The target is Helicobacter ribosomal RNA large subunit methyltransferase H: MIINLYSIGKNDLFADFYSKIIQQCRAFGTTLKLLDIFTPQIAKAQQQSYQQAQKSYTQAFAKFLSPHSYALHPDGKTLDSLQFAQILQDQSEVSFFIGGAYGFEKDFLEQTRSVSLSPLTLSHQIAKVVLCEQIYRGLSINAAHPYHK

The starting design is a 74-residue minibinder: MSRYEQLIRYAKENPEEIRRAYEVLRALLGEDGSFLGALFKAFVQGEENPEAFERGIRRLSPEEREGARRAFRS

Folding the sequences together gives this model.
Amino acid sequence: MIINLYSIGKNDLFADFYSKIIQQCRAFGTTLKLLDIFTPQIAKAQQQSYQQAQKSYTQAFAKFLSPHSYALHPDGKTLDSLQFAQILQDQSEVSFFIGGAYGFEKDFLEQTRSVSLSPLTLSHQIAKVVLCEQIYRGLSINAAHPYHK
Amino acid sequence: MSRYEQLIRYAKENPEEIRRAYEVLRALLGEDGSFLGALFKAFVQGEENPEAFERGIRRLSPEEREGARRAFRS
Repeated sequence: MIINLYSIGKNDLFADFYSKIIQQCRAFGTTLKLLDIFTPQIAKAQQQSYQQAQKSYTQAFAKFLSPHSYALHPDGKTLDSLQFAQILQDQSEVSFFIGGAYGFEKDFLEQTRSVSLSPLTLSHQIAKVVLCEQIYRGLSINAAHPYHK
Repeated sequence: MSRYEQLIRYAKENPEEIRRAYEVLRALLGEDGSFLGALFKAFVQGEENPEAFERGIRRLSPEEREGARRAFRS
């Protein structure tokens, strides 16, 4: 399957970690694609207001929206590892979205399914790497239980 | 500088964030569920108990451990 992770910002702190996880996902027949988006428009909008920042994230993500799109949001549904693995079942492509520092616009959330890694607040960089760990765990669960679909 | 040295330096600058990240990884993946969780655990517990830090970094290579120690002490 294909798993896309779209995020607002830059995250070089974990670069070697992401390369390792991408390679490990290939062992499960899965292509994990990471795309970090940070444009001059986003940078400008973040200096203007939180509403402009949120709108800039929606504009950056619009062409990547699909029927299987998940927004990572603190108020989204908190999933355990088994429930998260179910998201990755019986799908050819799944997309995850991590907003910038000001969060998501309501209109964007309405076009996605909101999920949460935890009720705890995480920075963007940490949320991204934790999501990658969760994806790998979900693929591992599905591989160990192929008839659990 | 190794990725693990950079990570420990980041953790020292953002200790509450790393505590939260450790709790999230533990809840989602279990105590031994991820390598990254083990490193965050080493930092969090090592603030009160240096032996816990040393145990948590034992999976790192000797060079990576020395980089992590340098960052942790600085």

The target site has a hydrophobic core running from Leu13, Phe14 and Phe17 to Leu120, Leu122, Ile126 and Val129, bordered by polar residues including Asp16, Ser123, Glu133, Gln134 and Arg137. The binder covers it mainly with its first three helices. All structures and outcomes here come from computation, and no statement about binding rests on experiment. Every swap is made in the binder, on the current lead.

The first design combines Arg20Gln and Ala21Arg in helix 2. Arg20 touches target Leu120 and hydrogen-bonds to the Thr121 backbone, while Ala21 grazes target Leu122 and Ile126. The pair ranks far lower than the start, and no reliable pose emerges. A bulky charge may fit poorly beside those hydrophobic residues, though neither swap is isolated.

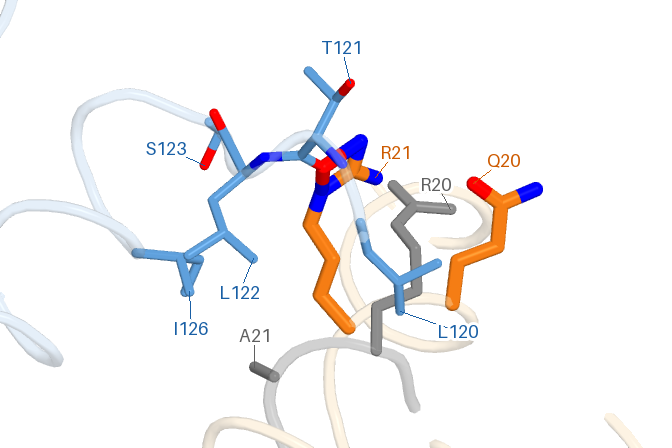
Arg20Gln and Ala21Arg near target Leu120, Thr121 and Ile126, with old side chains gray, new ones orange and target residues blue. Dashes in these pictures mark polar contacts in a single prediction; some don't hold up in repeat predictions, and the text doesn't count them.

Glu17Asn comes next, with Arg20Trp. Binder Glu17 hydrogen-bonds to the side chain and backbone of target Ser123 and touches Ile126, beside Arg20's bond to target Thr121. This design is far inferior by the score. Its placement is uncertain, and either the shorter asparagine or the large tryptophan could be responsible.

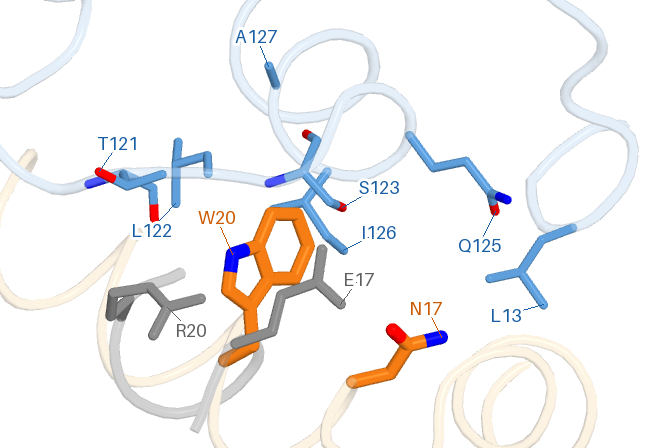
Glu17Asn and Arg20Trp, overlaid on the earlier pose, near target Thr121, Ser123 and Ile126.

Glu17Ile alone replaces the same partner of target Ser123. It ranks far lower, again without a dependable pose. Isoleucine's side chain cannot hydrogen-bond, which suggests that glutamate's polar contacts anchor this end of helix 2.

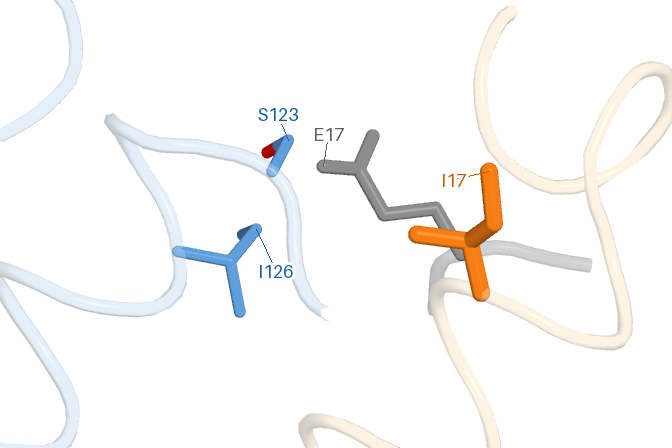
Glu17Ile, overlaid on the earlier pose, beside target Ser123 and Ile126.

Arg20Gly removes the side chain that reaches target Leu120 and Thr121. The rank is about the same, so the start remains the current lead. Glycine only brushes target Leu120 and Leu122, while binder Tyr10 gains contact with target Ile126. The arginine's hydrogen bond appears dispensable.

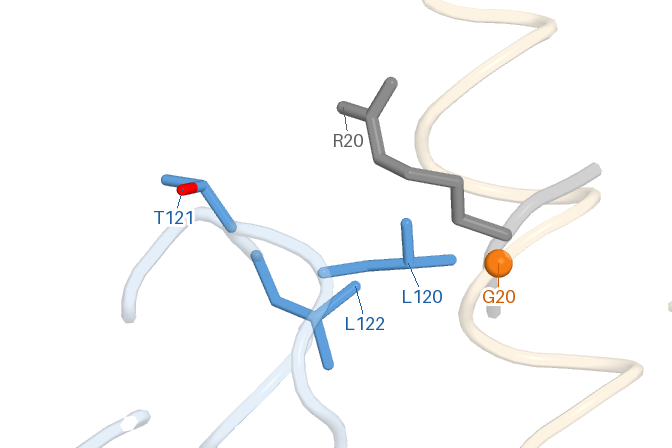
Arg20Gly beside target Leu120, Thr121 and Leu122.

Leu28Ile is paired with Ser34Arg. The backbone of Leu28 bonds to target Ser81, and Ser34, in the loop after helix 2, rests against target Glu133. The result ranks far lower and cannot be placed with confidence. A beta-branched residue in the helix or crowding by arginine might explain it.

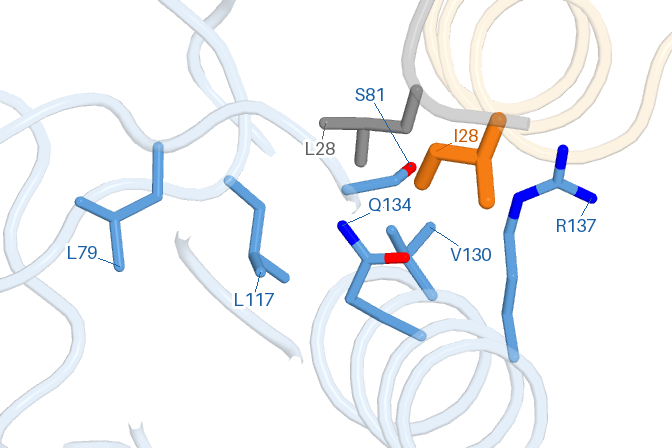
Leu28Ile among target Ser81, Leu117 and Gln134.

Leu29Gln changes a helix 2 residue that lies against target Glu133, Gln134 and Arg137, with its backbone bonded to Arg137. The design ranks higher and becomes the current lead. Gln29 hydrogen-bonds to target Gln134 and still touches Arg137, while binder Tyr10 picks up target Ser123 and Ile126. An amide probably suits this polar patch better than a hydrocarbon does.

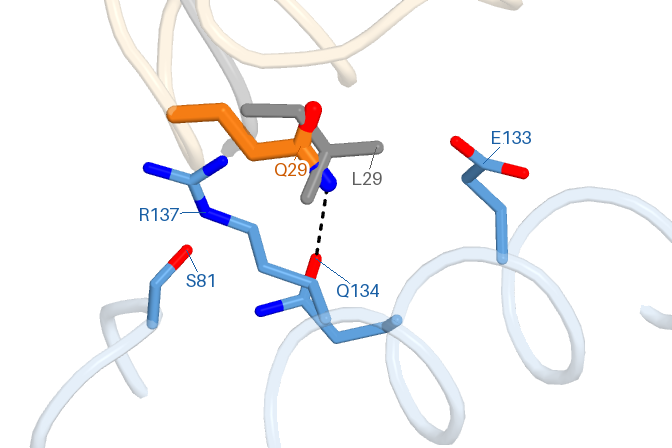
Leu29Gln beside target Glu133, Gln134 and Arg137.

Arg3Ala and Gln6Ser alter the N-terminal loop and helix 1. In the current lead, Arg3 touches target Asp16 and Lys20 and bonds to target Gln24, while Gln6 touches target Phe14 and bonds to the Asp16 backbone. The pair is superior by the score, and both swaps are carried forward. Ala3 forms a backbone-to-backbone bond with target Phe17, and Ser6 bonds to target Asp16 through both backbone and side chain. Binder Glu64 also gains a salt bridge to target Lys20. Smaller side chains may let the main chain settle closer, but the credit cannot be divided.

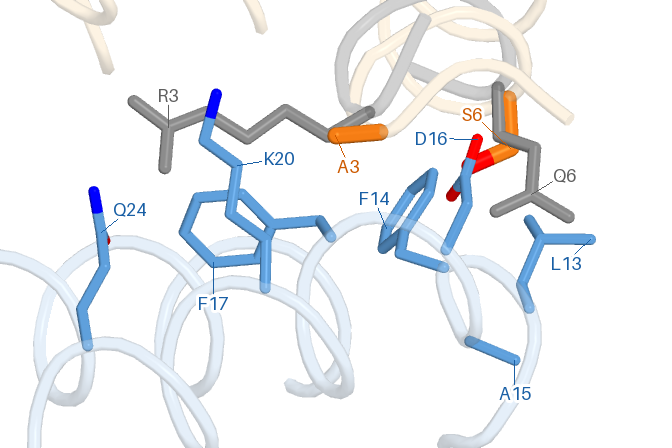
Arg3Ala and Gln6Ser near target Phe14, Asp16, Phe17 and Lys20.

Gly33Glu adds an acid at a loop position that only skims target Arg137. The rank is essentially unchanged, and glycine stays. Glu33 hardly reaches the arginine either. Neighbouring binder Asp32 forms a salt bridge with it, to no evident benefit.

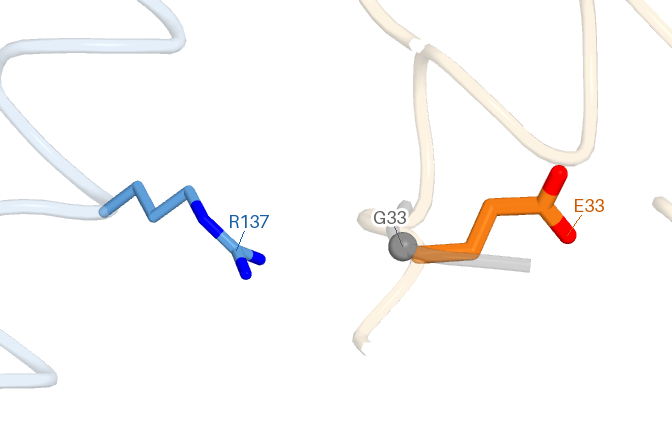
Gly33Glu near target Arg137.

Ser6Phe replaces the serine that touches target Phe14 and bonds to Asp16. It ranks lower. The ring meets target Leu13 instead, and binder Ala3 loses its backbone bond to target Phe17. Hydrophobic contact seems a poor exchange for this polar network.

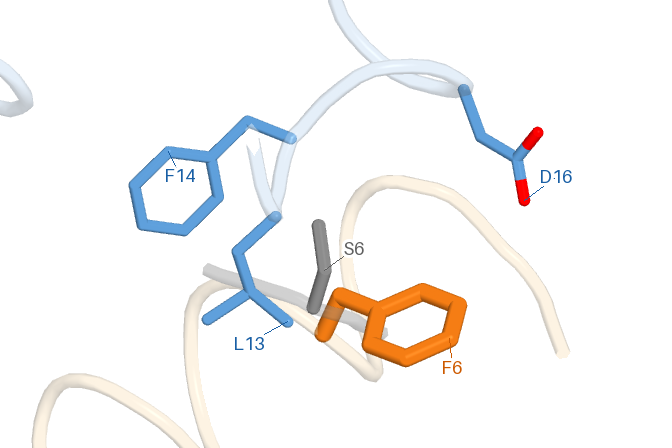
Ser6Phe beside target Leu13, Phe14 and Asp16.

Ser6Val changes that serine again, together with Val24Tyr in helix 2, where valine nestles among target Leu117, Ser118, Leu120 and Leu122. By the score, the combination is inferior. Val6 touches target Leu13 and Phe14 without bonding to Asp16, and Tyr24 trades target Leu120 and Leu122 for Val130 and bonds to Gln134 and the Leu117 backbone. The losses at either position could outweigh those gains.

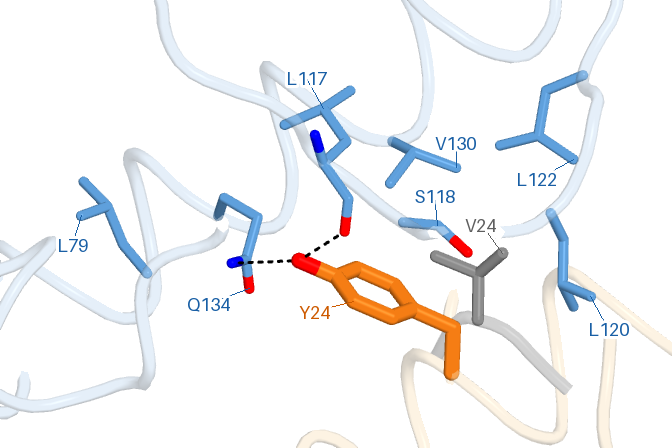
Val24Tyr among target Leu117, Leu120, Leu122, Val130 and Gln134.

Leu28Ala trims a residue that contacts target Leu117 and Gln134 and bonds through its backbone to Ser81. It ranks about level and is not kept. The side-chain contacts vanish but bonding to target Ser81 persists, so the main chain may matter most here.

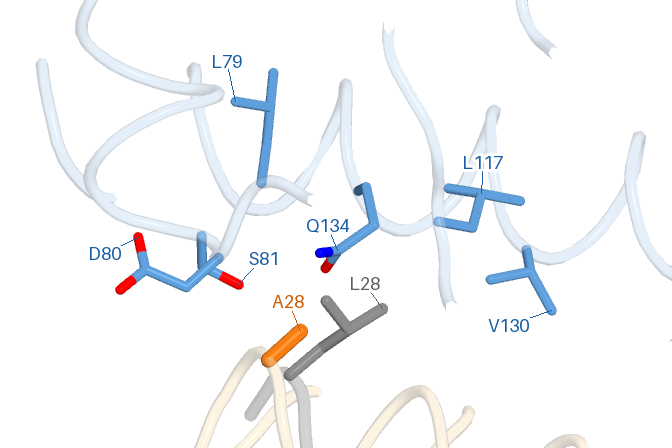
Leu28Ala near target Ser81, Leu117 and Gln134.

Leu7Pro falls in helix 1, where leucine meets target Phe14, Phe17 and Val129. This design ranks lower. Of those partners proline keeps only Phe14, and the backbones of binder Glu5 and Ser6 let go of target Asp16. Proline likely both covers less hydrophobic surface and distorts the helix.

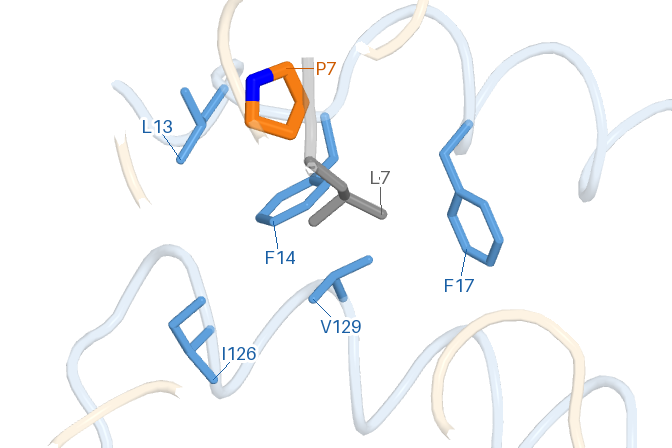
Leu7Pro facing target Phe14, Phe17 and Val129.

Gln29Glu puts a charge on the residue that bonds to target Gln134 and touches Arg137. The outcome is a near tie, so glutamine remains. Glutamate keeps both contacts and adds a backbone bond to target Arg137, suggesting that hydrogen bonding counts for more than charge here.

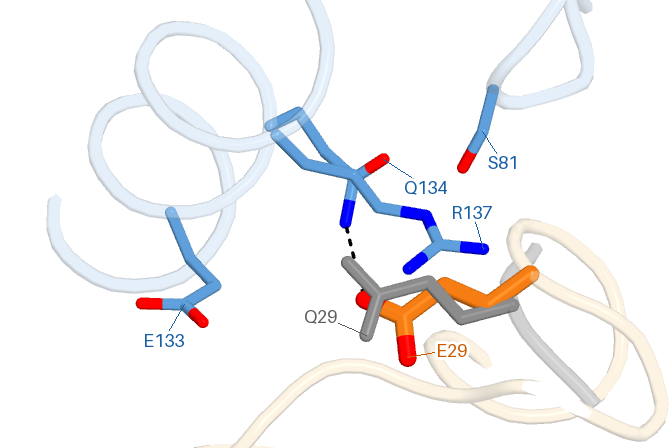
Gln29Glu beside target Gln134 and Arg137.

Ser61Pro alters a loop residue with no lasting contact with the target. It ranks far higher and becomes the current lead. Proline also stays clear of the target, and binder Tyr4 loses contact with target Lys20, so the contacts do not explain the gain. Proline may stiffen the loop and steady the fold.

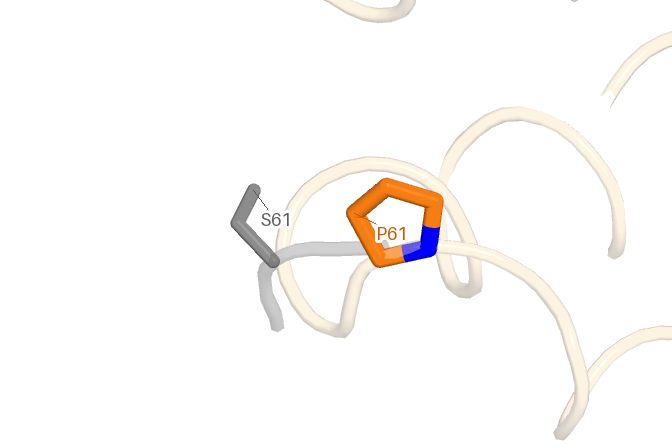
Ser61Pro, with the old binder overlaid on the new pose and no target residue close enough to draw.

Ala21Leu is combined with Leu36His. Ala21 lightly touches target Leu122 and Ile126, while Leu36 in helix 3 sits against target Phe17, Val129 and Glu133. The design is far inferior by the score. Leu21 presses on target Ile126, and His36 bonds to target Glu133 but loses Val129. Binder Glu17 and Arg20 also lose their bonds to the target backbone. Bulk at 21 may displace helix 2, or histidine may be too polar for its surroundings.

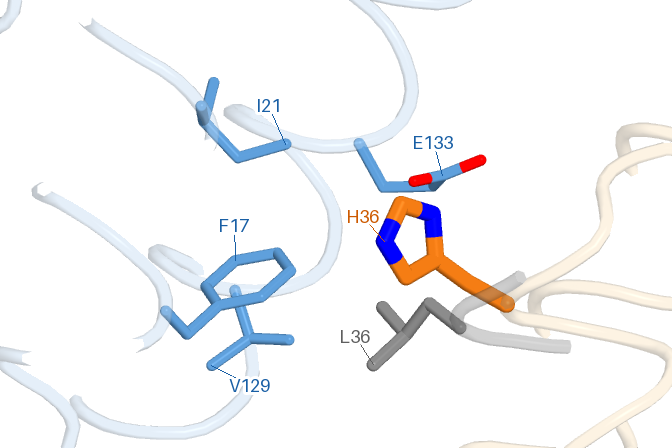
Leu36His among target Phe17, Val129 and Glu133.

Glu17Tyr puts a ring in place of the glutamate that bonds to target Ser123 and touches Ile126. It ranks far lower. Tyrosine lies against Ser123 without hydrogen-bonding to it. As with the other swaps here, losing a well-placed carboxylate is the likely cause.

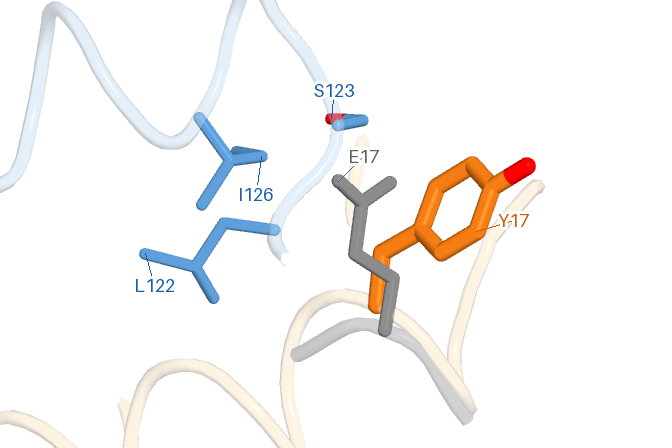
Glu17Tyr beside target Leu122, Ser123 and Ile126.

Val24Tyr, now alone, replaces the valine touching target Ser118, Leu120 and Leu122. It is inferior by the score. Tyrosine reaches target Leu117, Pro119 and Val130 instead, and binder Leu28 loses its hold on target Ser81 and Leu117. The ring is probably too large for valine's niche.

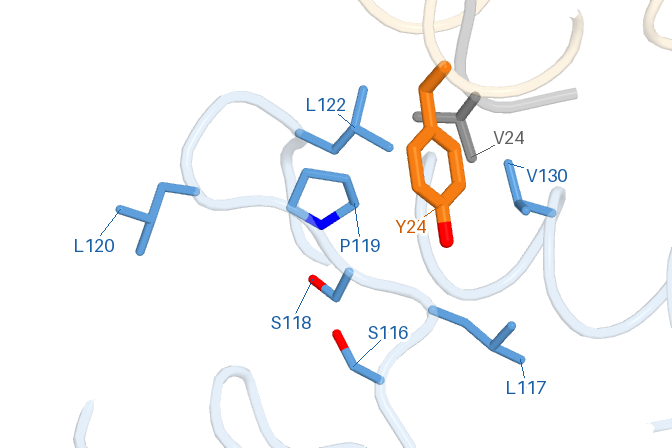
Val24Tyr among target Leu117, Pro119, Leu120, Leu122 and Val130.

The best design overall carries Arg3Ala, Gln6Ser, Leu29Gln and Ser61Pro, ranks far higher than the start, and has a confidently predicted interface: MSAYESLIRYAKENPEEIRRAYEVLRALQGEDGSFLGALFKAFVQGEENPEAFERGIRRLPPEEREGARRAFRS

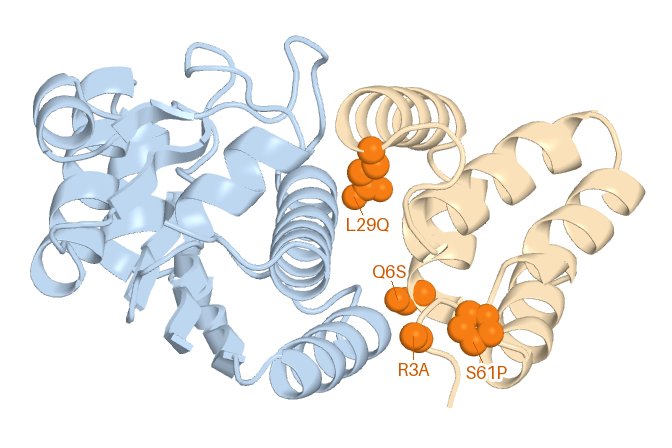
The final complex, with the target pale blue, the binder pale orange and the side chains that differ from the start as orange spheres.

For this target, the predictions favor a hydrophobic centre held by polar contacts at its edges. On the binder, that means glutamate at 17 for target Ser123, glutamine or glutamate at 29 for target Gln134, and serine at 6 for target Asp16, accompanied by alanine at 3. Leucines at binder positions 7 and 36 cover target Phe17 and Val129, and a compact valine at 24 fits against target Leu120 and Leu122. Proline is favored at binder position 61, away from the interface, while the side chain at 20 or 28 can be trimmed with little effect.

The predictions disfavor replacing binder Glu17, and they disfavor hydrophobic residues at 6, proline at 7 and tyrosine at 24. Larger residues at 21, isoleucine at 28, arginine at 34 and histidine at 36 also warrant caution, though each appears only in paired swaps.